# Fitting a minibinder to a DUF695 domain

The target, a DUF695 domain-containing protein from Planctomycetaceae, poses a mixed chemical problem. Its strands offer backbone groups that need hydrogen-bond partners, while nearby side chains mingle oily surfaces with acidic groups. A binder must cover the former without leaving the latter buried and unpaired.

Target sequence: MTEQPHEPEQEWLTATAMEDEYSVLFRLLPEIPQDISTADFPARVEIIWSYTSPNATGMPGPEDQQQMNQFEEQLVEIWLKTGLGHLTMLITGNQICEWQWYLRDAELALQVLNEALADAAPLPIEFHTEADPDWYAYSNFMEQVTA

Starting binder, 94 residues: SIELGNYRVREYDEDDDEGYRGGLREFKREVYYLDVKGDSEETIARKVQKKVNEVIKRLKKEYPNVNFLVIVKLLDNGEAMIVILAYKRKPRIR

The two are predicted to dock like this:
């Protein structure tokens, strides 16, 4: 079980931050995947998972981490491996884990996710969407942190 | 609007991005290079932590209500590159 479920062969970048005394961890796709057009994935979706940290670090406990890992693996199966989308950022800290995806079609991709979750217990997630055909939110952030 | 069972789905208004480029507002960005050639991993970590602490302490005085992000990259030339960003993230829509 070799495991890098949310990415191809490329190693992701890590950044750390301090937000209101809490550690925050950023996992970042280092560059736009080769051979894709960003215009083909114009729908940016933020998925926000709320957890309760068991300690002062603000990071998830092992049970929450396991549930979040399983959810991410499910997204990889239904969105990345099917060609519906690409994960660009993962931000964890201060009671929140956020995945940022770019999708071909938000309505279709969310419908597929709804079907995958139909028989599961409710997850502590919410969704924010926007159009971003140039992947500007990703590219601008990466320019600021990598220079 | 898009529906997802019982889950809340919200769309961003493009006007909400004023001042936040890609969901982030930069107030200051500083880059430092430390000579770490021949240093152990422990020594590199100590040097990096010392510089980061000094810089953030100074930047907190100038920017008291912002957050700080750090990236460290070891370069082939024996230097450690440290990027320190004073920023705020776009508030989430509730």
């Amino acid at each position: 079980m070799t495991e890098q479920p949310h990415e191809p062969e490329q190693e992701w970048l890590t950044a750390t931050a301090m937000e209101d005394e809490y550690s925050v961890l950023f996992r970042l796709l280092p560059e736009i995947p080769q051979d894709i057009s960003t215009a083909d994935f114009p729908a940016r979706v933020e998925i926000i998972w709320s957890y309760t940290s068991p300690n002062a670090t603000g990071m998830p406990g092992p049970e929450d981490q396991q549930q979040m890992n399983q959810f991410e693996e499910q997204l990889v199966e239904i969105w990345l491996k099917t060609g519906l989308g690409h994960l660009t950022m993962l931000i964890t800290g201060n009671q929140i884990c956020e995945w940022q995806w770019y999708l071909r079609d938000a309505e279709l991709a969310l419908q597929v996710l709804n079907e995958a979750l139909a028989d599961a217990a409710p997850l502590p997630i919410e969704f924010h969407t926007e159009a971003d055909p140039d992947w500007y939110a990703y590219s601008n952030f990466m320019e600021q942190v990598t220079a | 609007s898009i529906e997802l069972g019982n889950y809340r789905v919200r769309e961003y208004d493009e006007d909400d991005d004023e001042g936040y480029r890609g969901g982030l507002r930069e107030f200051k960005r500083e880059v430092y290079y430390l000579d770490v050639k021949g240093d152990s991993e422990e020594t590199i970590a100590r040097k990096v932590q010392k510089k980061v602490n000094e810089v953030i302490k100074r930047l907190k005085k100038e920017y008291p209500n912002v957050n700080f992000l750090v990236i460290v990259k070891l370069l082939d030339n024996g230097e450690a590159m440290i990027v320190i960003l004073a920023y705020k993230r776009k508030p989430r829509i509730r």

All structures here are models, so every effect on binding is a prediction rather than a measurement. Each mutant is built from and compared with the reference, the best design so far. Mutated residues always belong to the binder.

## 1. Tyr87 to Ile

Problem: What follows when Tyr87, in the binder's fourth strand, becomes Ile?

Solution: Predicted affinity falls sharply. Tyr87 lies against target Ala17 and Glu19 and hydrogen-bonds to Glu19. Ile lacks both ring and hydroxyl, a plausible cause, though the mutant cannot be placed reliably.

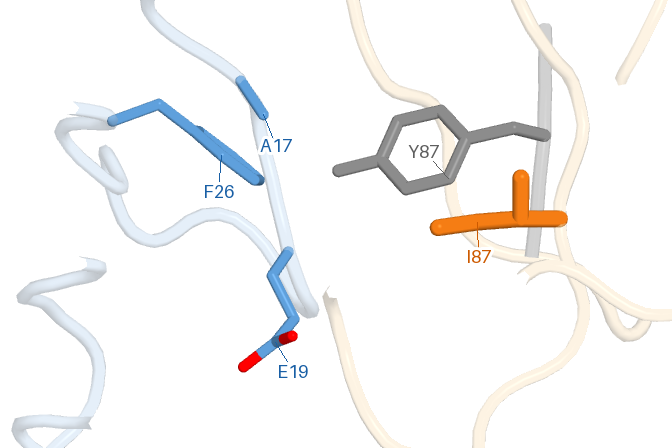
Tyr87 to Ile, with the old side chain gray, the new one orange, and target Ala17, Glu19 and Phe26 blue. The close-ups each come from a single predicted structure, whose polar contacts are dashed; some don't hold up in repeat predictions, and the text doesn't count them.

## 2. Arg8 to Gly, Asn67 to Val

Problem: How do Arg8 to Gly, in a loop, and Asn67 to Val, in the third strand, fare together?

Solution: The mutant ranks far worse and yields no trustworthy complex. In the reference, Arg8 pairs backbones with target Phe127, and Asn67 touches target Glu19. Gly may loosen the backbone, or Val may suit an acidic neighbor poorly; neither is tested alone.

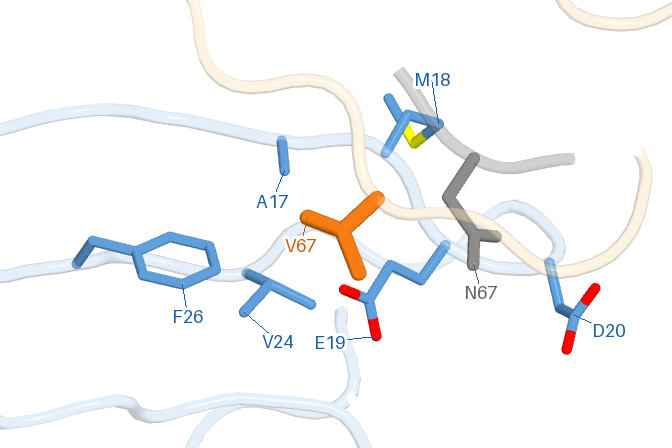
Asn67 to Val, overlaid on the reference pose near target Met18, Glu19 and Asp20.

## 3. Leu69 to Trp

Problem: What does Leu69 to Trp do in the third strand?

Solution: Predicted affinity decreases steeply. Leu69 nestles among target Ala15, Ala17, Phe26 and Val145. The indole is probably too bulky, although no dependable pose confirms this.

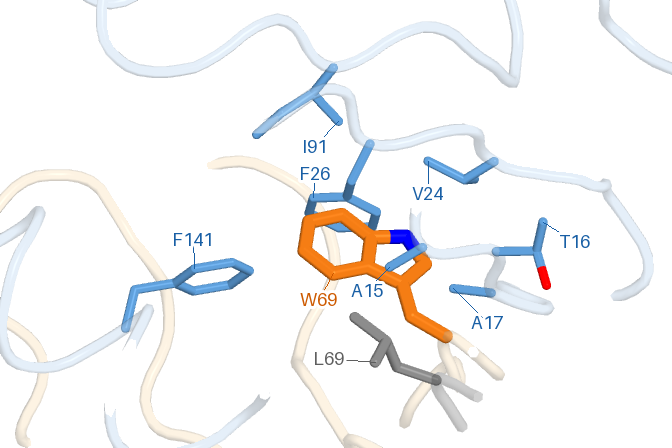
Leu69 to Trp, overlaid on the reference pose near target Ala15, Ala17 and Phe26.

## 4. Arg10 to Tyr

Problem: How does Arg10 to Tyr, in the first strand, compare?

Solution: It ranks better and becomes the reference. Tyr keeps the backbone hydrogen bonds to target Phe127 and Thr129 and the contact with His128, and also reaches Glu126. Its flat ring may cover this strand more fully.

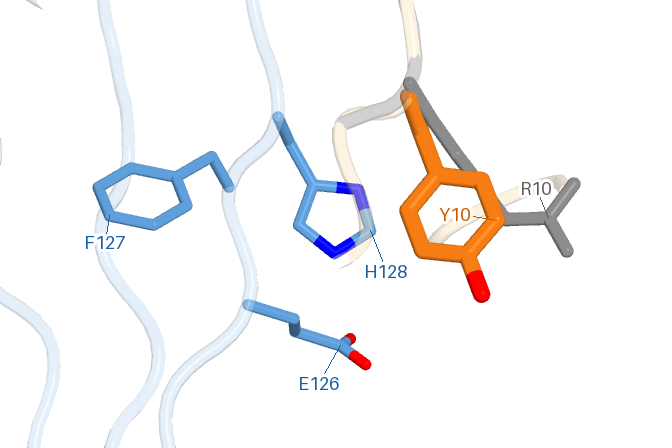
Arg10 to Tyr beside target Glu126, Phe127 and His128.

## 5. Leu4 to Ser, Arg8 to His

Problem: What comes of two loop mutations, Leu4 to Ser and Arg8 to His?

Solution: Predicted affinity falls. His8 preserves the backbone pairing, but Ser4 gives up leucine's contacts with target Leu110, Asn114 and Phe127. Binder Tyr7 also leaves target Leu117 and Leu123. Lost hydrophobic packing is a likely cause, though the mutations are not separated.

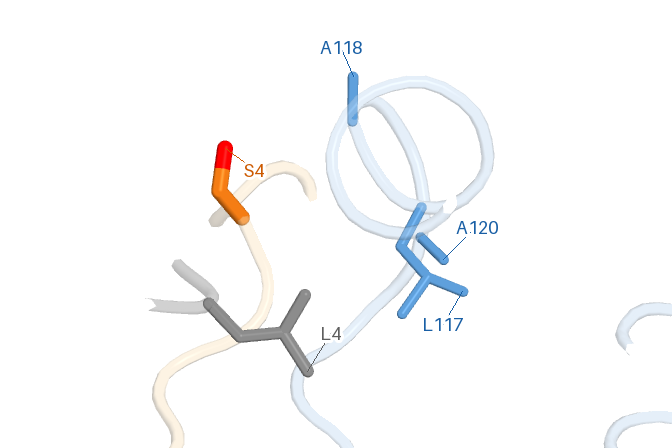
Leu4 to Ser, with the old binder overlaid on the new pose, near target Leu117, Ala118 and Ala120.

## 6. Tyr87 to Ile

Problem: With Tyr10 in place, how does Tyr87 to Ile fare?

Solution: Again it ranks far worse, with no reliable placement. Tyr10 apparently cannot compensate for removing the ring and hydroxyl that meet target Glu19.

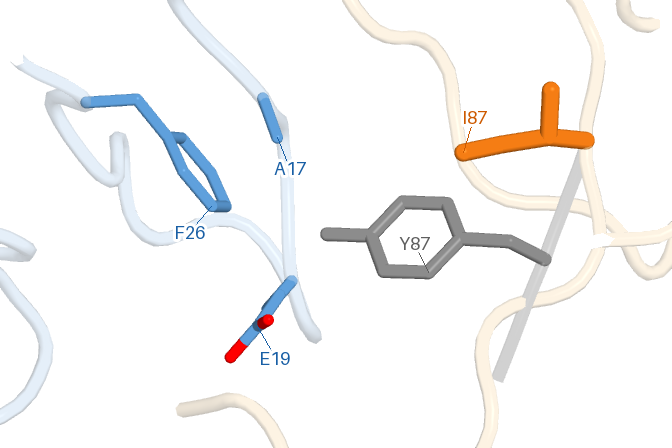
Tyr87 to Ile near target Ala17, Glu19 and Phe26.

## 7. Val9 to Tyr

Problem: What is the effect of Val9 to Tyr in the first strand?

Solution: Predicted affinity decreases. Tyr keeps valine's contact with target Phe127 and adds Leu110, but binder Leu24, Leu69 and Ile71 each lose some packing. The larger ring may shift the binder's seating.

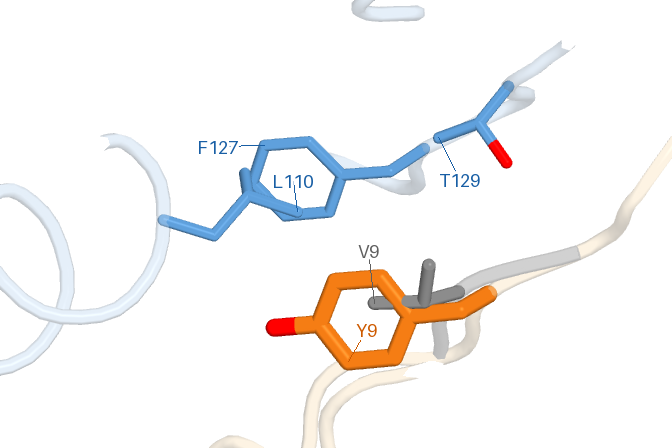
Val9 to Tyr beside target Leu110, Phe127 and Thr129.

## 8. Leu4 to Asn

Problem: Where does the loop mutation Leu4 to Asn rank?

Solution: It ranks worse. Leu rests on target Leu110, Asn114 and Phe127, whereas Asn only grazes Asn114. Binder Arg29 also loses target Gln144. Like Ser, polar Asn seems ill suited to this largely oily patch.

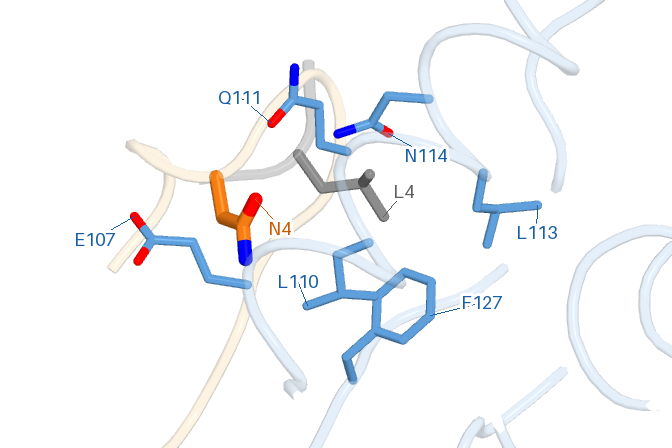
Leu4 to Asn near target Leu110, Asn114 and Phe127.

## 9. Arg21 to Ile, Glu26 to Ile

Problem: What happens with Arg21 to Ile, in a loop, plus Glu26 to Ile, in the second strand?

Solution: Predicted affinity rises, and both mutations carry forward. Ile21 keeps target Tyr136 and trades a backbone hydrogen bond to Asn140 for packing against Ala137 and Asn140. Ile26 leans on target Gln144, which Glu scarcely reaches. Nonpolar coverage of this helix may help, but neither mutation can be credited alone.

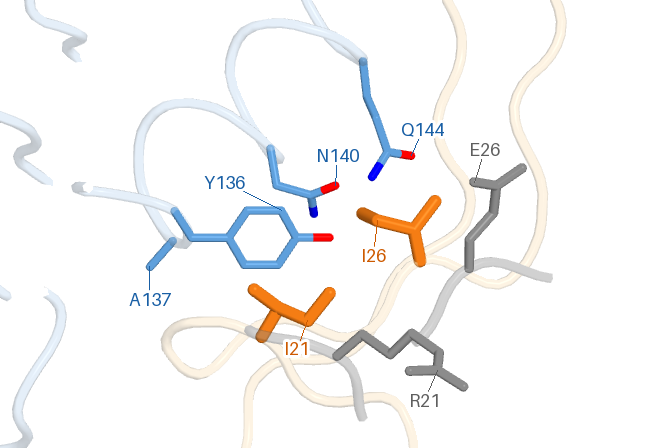
Arg21 to Ile and Glu26 to Ile, with the old binder overlaid on the new pose, near target Tyr136, Ala137, Asn140 and Gln144.

## 10. Arg29 to Lys

Problem: Does Arg29 to Lys, in the second strand, alter the ranking?

Solution: It ranks about the same, so Arg stays. Both hydrogen-bond to the backbone of target Gln144. Lys adds bonds to the Glu143 and Thr146 backbones without evident benefit.

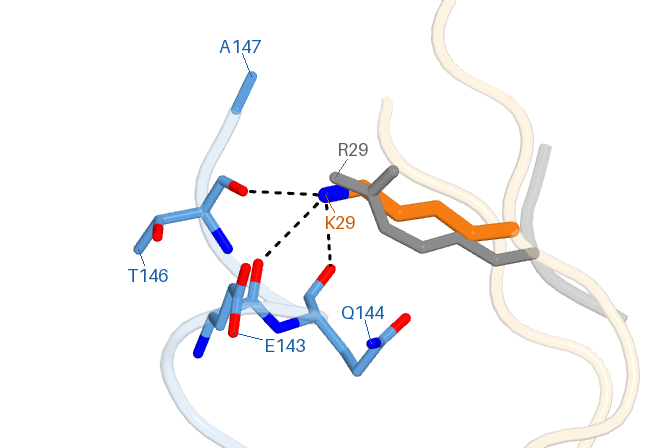
Arg29 to Lys beside target Glu143, Gln144 and Thr146.

## 11. Arg92 to Tyr

Problem: What does Arg92 to Tyr do in the binder's tail?

Solution: Predicted affinity holds roughly steady, and the reference stands. Tyr replaces salt bridges to target Glu46 and Glu98 with hydrogen bonds and still touches Ile48 and His128. A neutral donor apparently suffices.

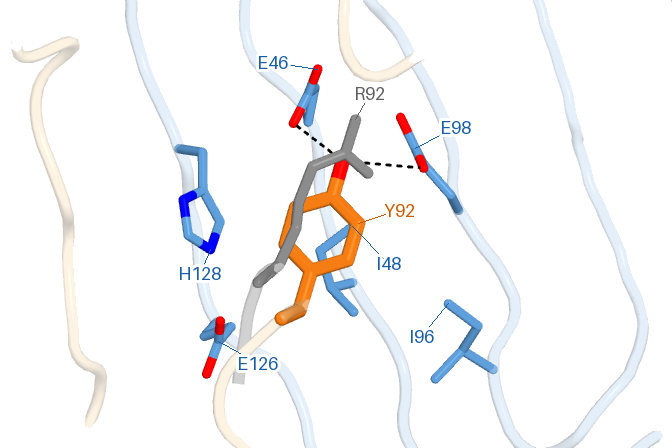
Arg92 to Tyr among target Glu46, Ile48, Glu98 and His128.

## 12. Arg29 to Lys, Tyr87 to Met

Problem: How does Arg29 to Lys fare alongside Tyr87 to Met?

Solution: The pair ranks worse. Lys29 still holds target Gln144, but Met87 merely brushes target Phe26, losing tyrosine's contact with Ala17 and hydrogen bond to Glu19. Since Lys29 alone changes little, Met87 is probably responsible.

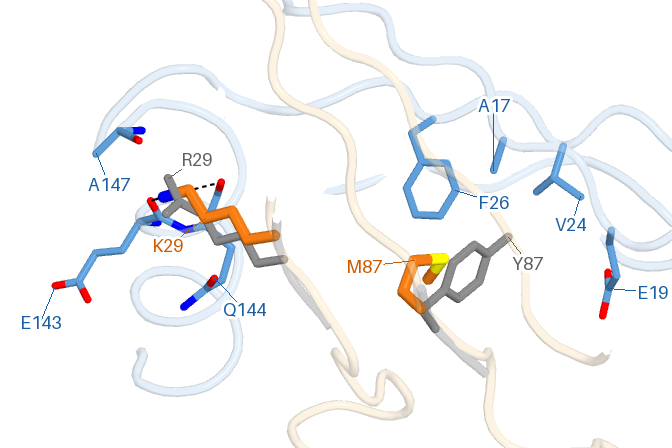
Arg29 to Lys and Tyr87 to Met, with target Ala17, Glu19, Phe26 and Gln144.

## 13. Tyr10 to His, Ile21 to Lys

Problem: What results from combining Tyr10 to His with Ile21 to Lys?

Solution: Predicted affinity decreases. His10 retains the backbone pairing but loses target Glu126, while Lys21 keeps target Tyr136 but loses Ala137 and Asn140. Either loss of packing could matter.

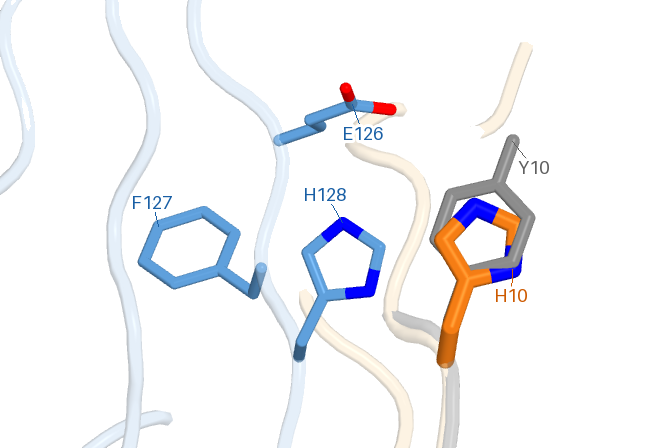
Tyr10 to His beside target Glu126, Phe127 and His128.

## 14. Ile71 to Tyr

Problem: What does Ile71 to Tyr do in the third strand?

Solution: Predicted affinity increases, making this the reference. Tyr keeps target Ala15 and Val145 and extends to Leu13 and Thr146, while binder Val83 and Leu85 also meet Val145. The ring seems to have room to bridge the target's strand and helix.

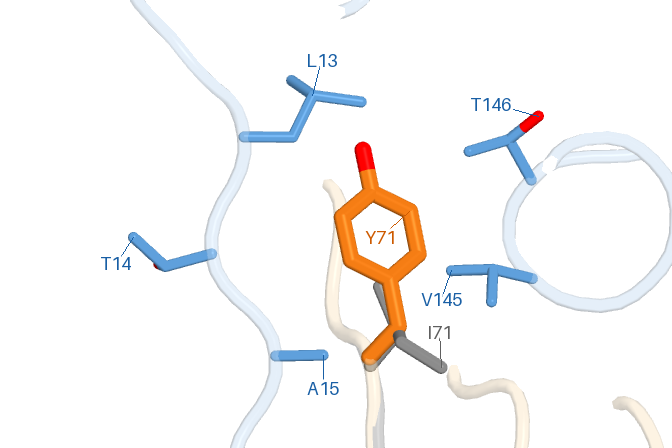
Ile71 to Tyr among target Leu13, Ala15, Val145 and Thr146.

## 15. Ile26 to Asp

Problem: How does Ile26 to Asp, in the second strand, compare?

Solution: The ranking barely moves, and Ile stays. In this reference Ile26 only skims target Phe141 and Gln144, so little seems lost when Asp makes no lasting contact. Binder Phe27 picks up both residues.

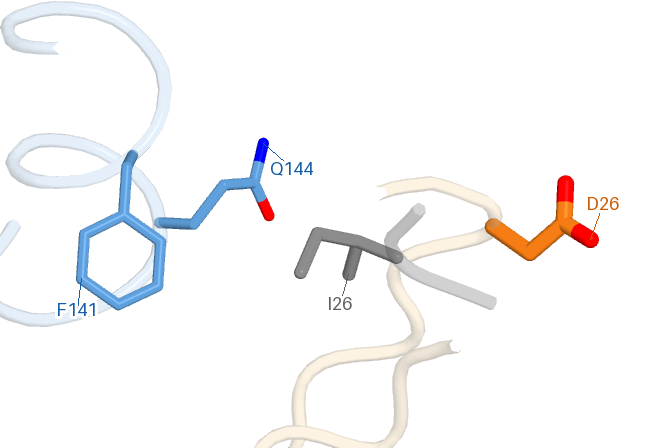
Ile26 to Asp near target Phe141 and Gln144.

## 16. Ile2 to Val

Problem: What follows from Ile2 to Val in the N-terminal loop?

Solution: Predicted affinity is essentially unchanged, and Ile stays. Val loses isoleucine's packing against target Ala106, Glu107 and Leu110. Those contacts may be dispensable, or offset as binder Tyr12 gains target Glu46 and His128.

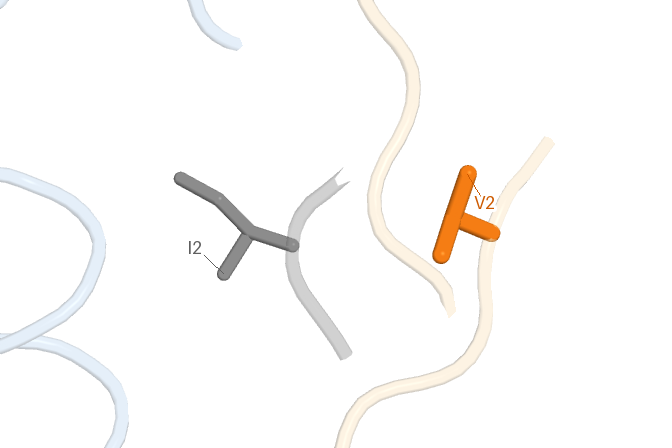
Ile2 to Val, with the old binder overlaid on the new pose and no target residue close enough to draw.

## What the predictions favor

The best design combines Arg10 to Tyr, Arg21 to Ile, Glu26 to Ile and Ile71 to Tyr. It ranks far better than the start, and its interface is modeled with confidence.

Its sequence: SIELGNYRVYEYDEDDDEGYIGGLRIFKREVYYLDVKGDSEETIARKVQKKVNEVIKRLKKEYPNVNFLVYVKLLDNGEAMIVILAYKRKPRIR

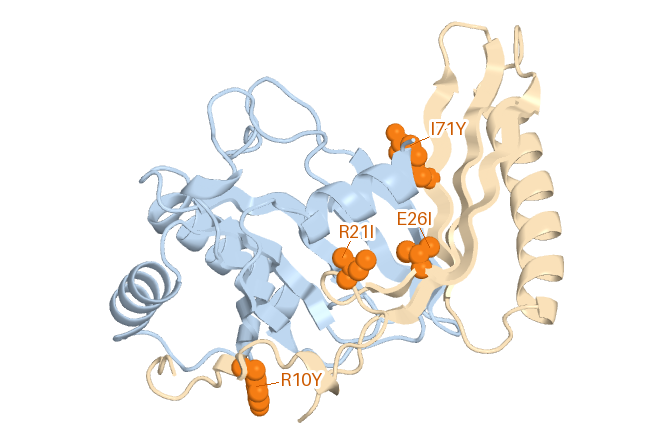
The final complex, with the target pale blue, the binder pale orange and side chains that differ from the start as orange spheres.

The predictions favor a binder that pairs with two target strands: binder positions 8, 10 and 12 with target Phe127 and Thr129, and positions 68 and 70 with target Met18 and Thr16. On that frame they favor Tyr10 over target Glu126 and His128, Tyr71 between strand and helix, and Tyr87 hydrogen-bonded to target Glu19. Leucine suits binder positions 4 and 69, and Ile21 appears useful, although it is never tested alone.

Binder positions 2, 26, 29 and 92 tolerate the replacements tried, with hydrogen-bond donors retained at the last two. The changes to avoid are small polar residues at position 4, bulky aromatics at 9 or 69, and aliphatic substitutes for Tyr87.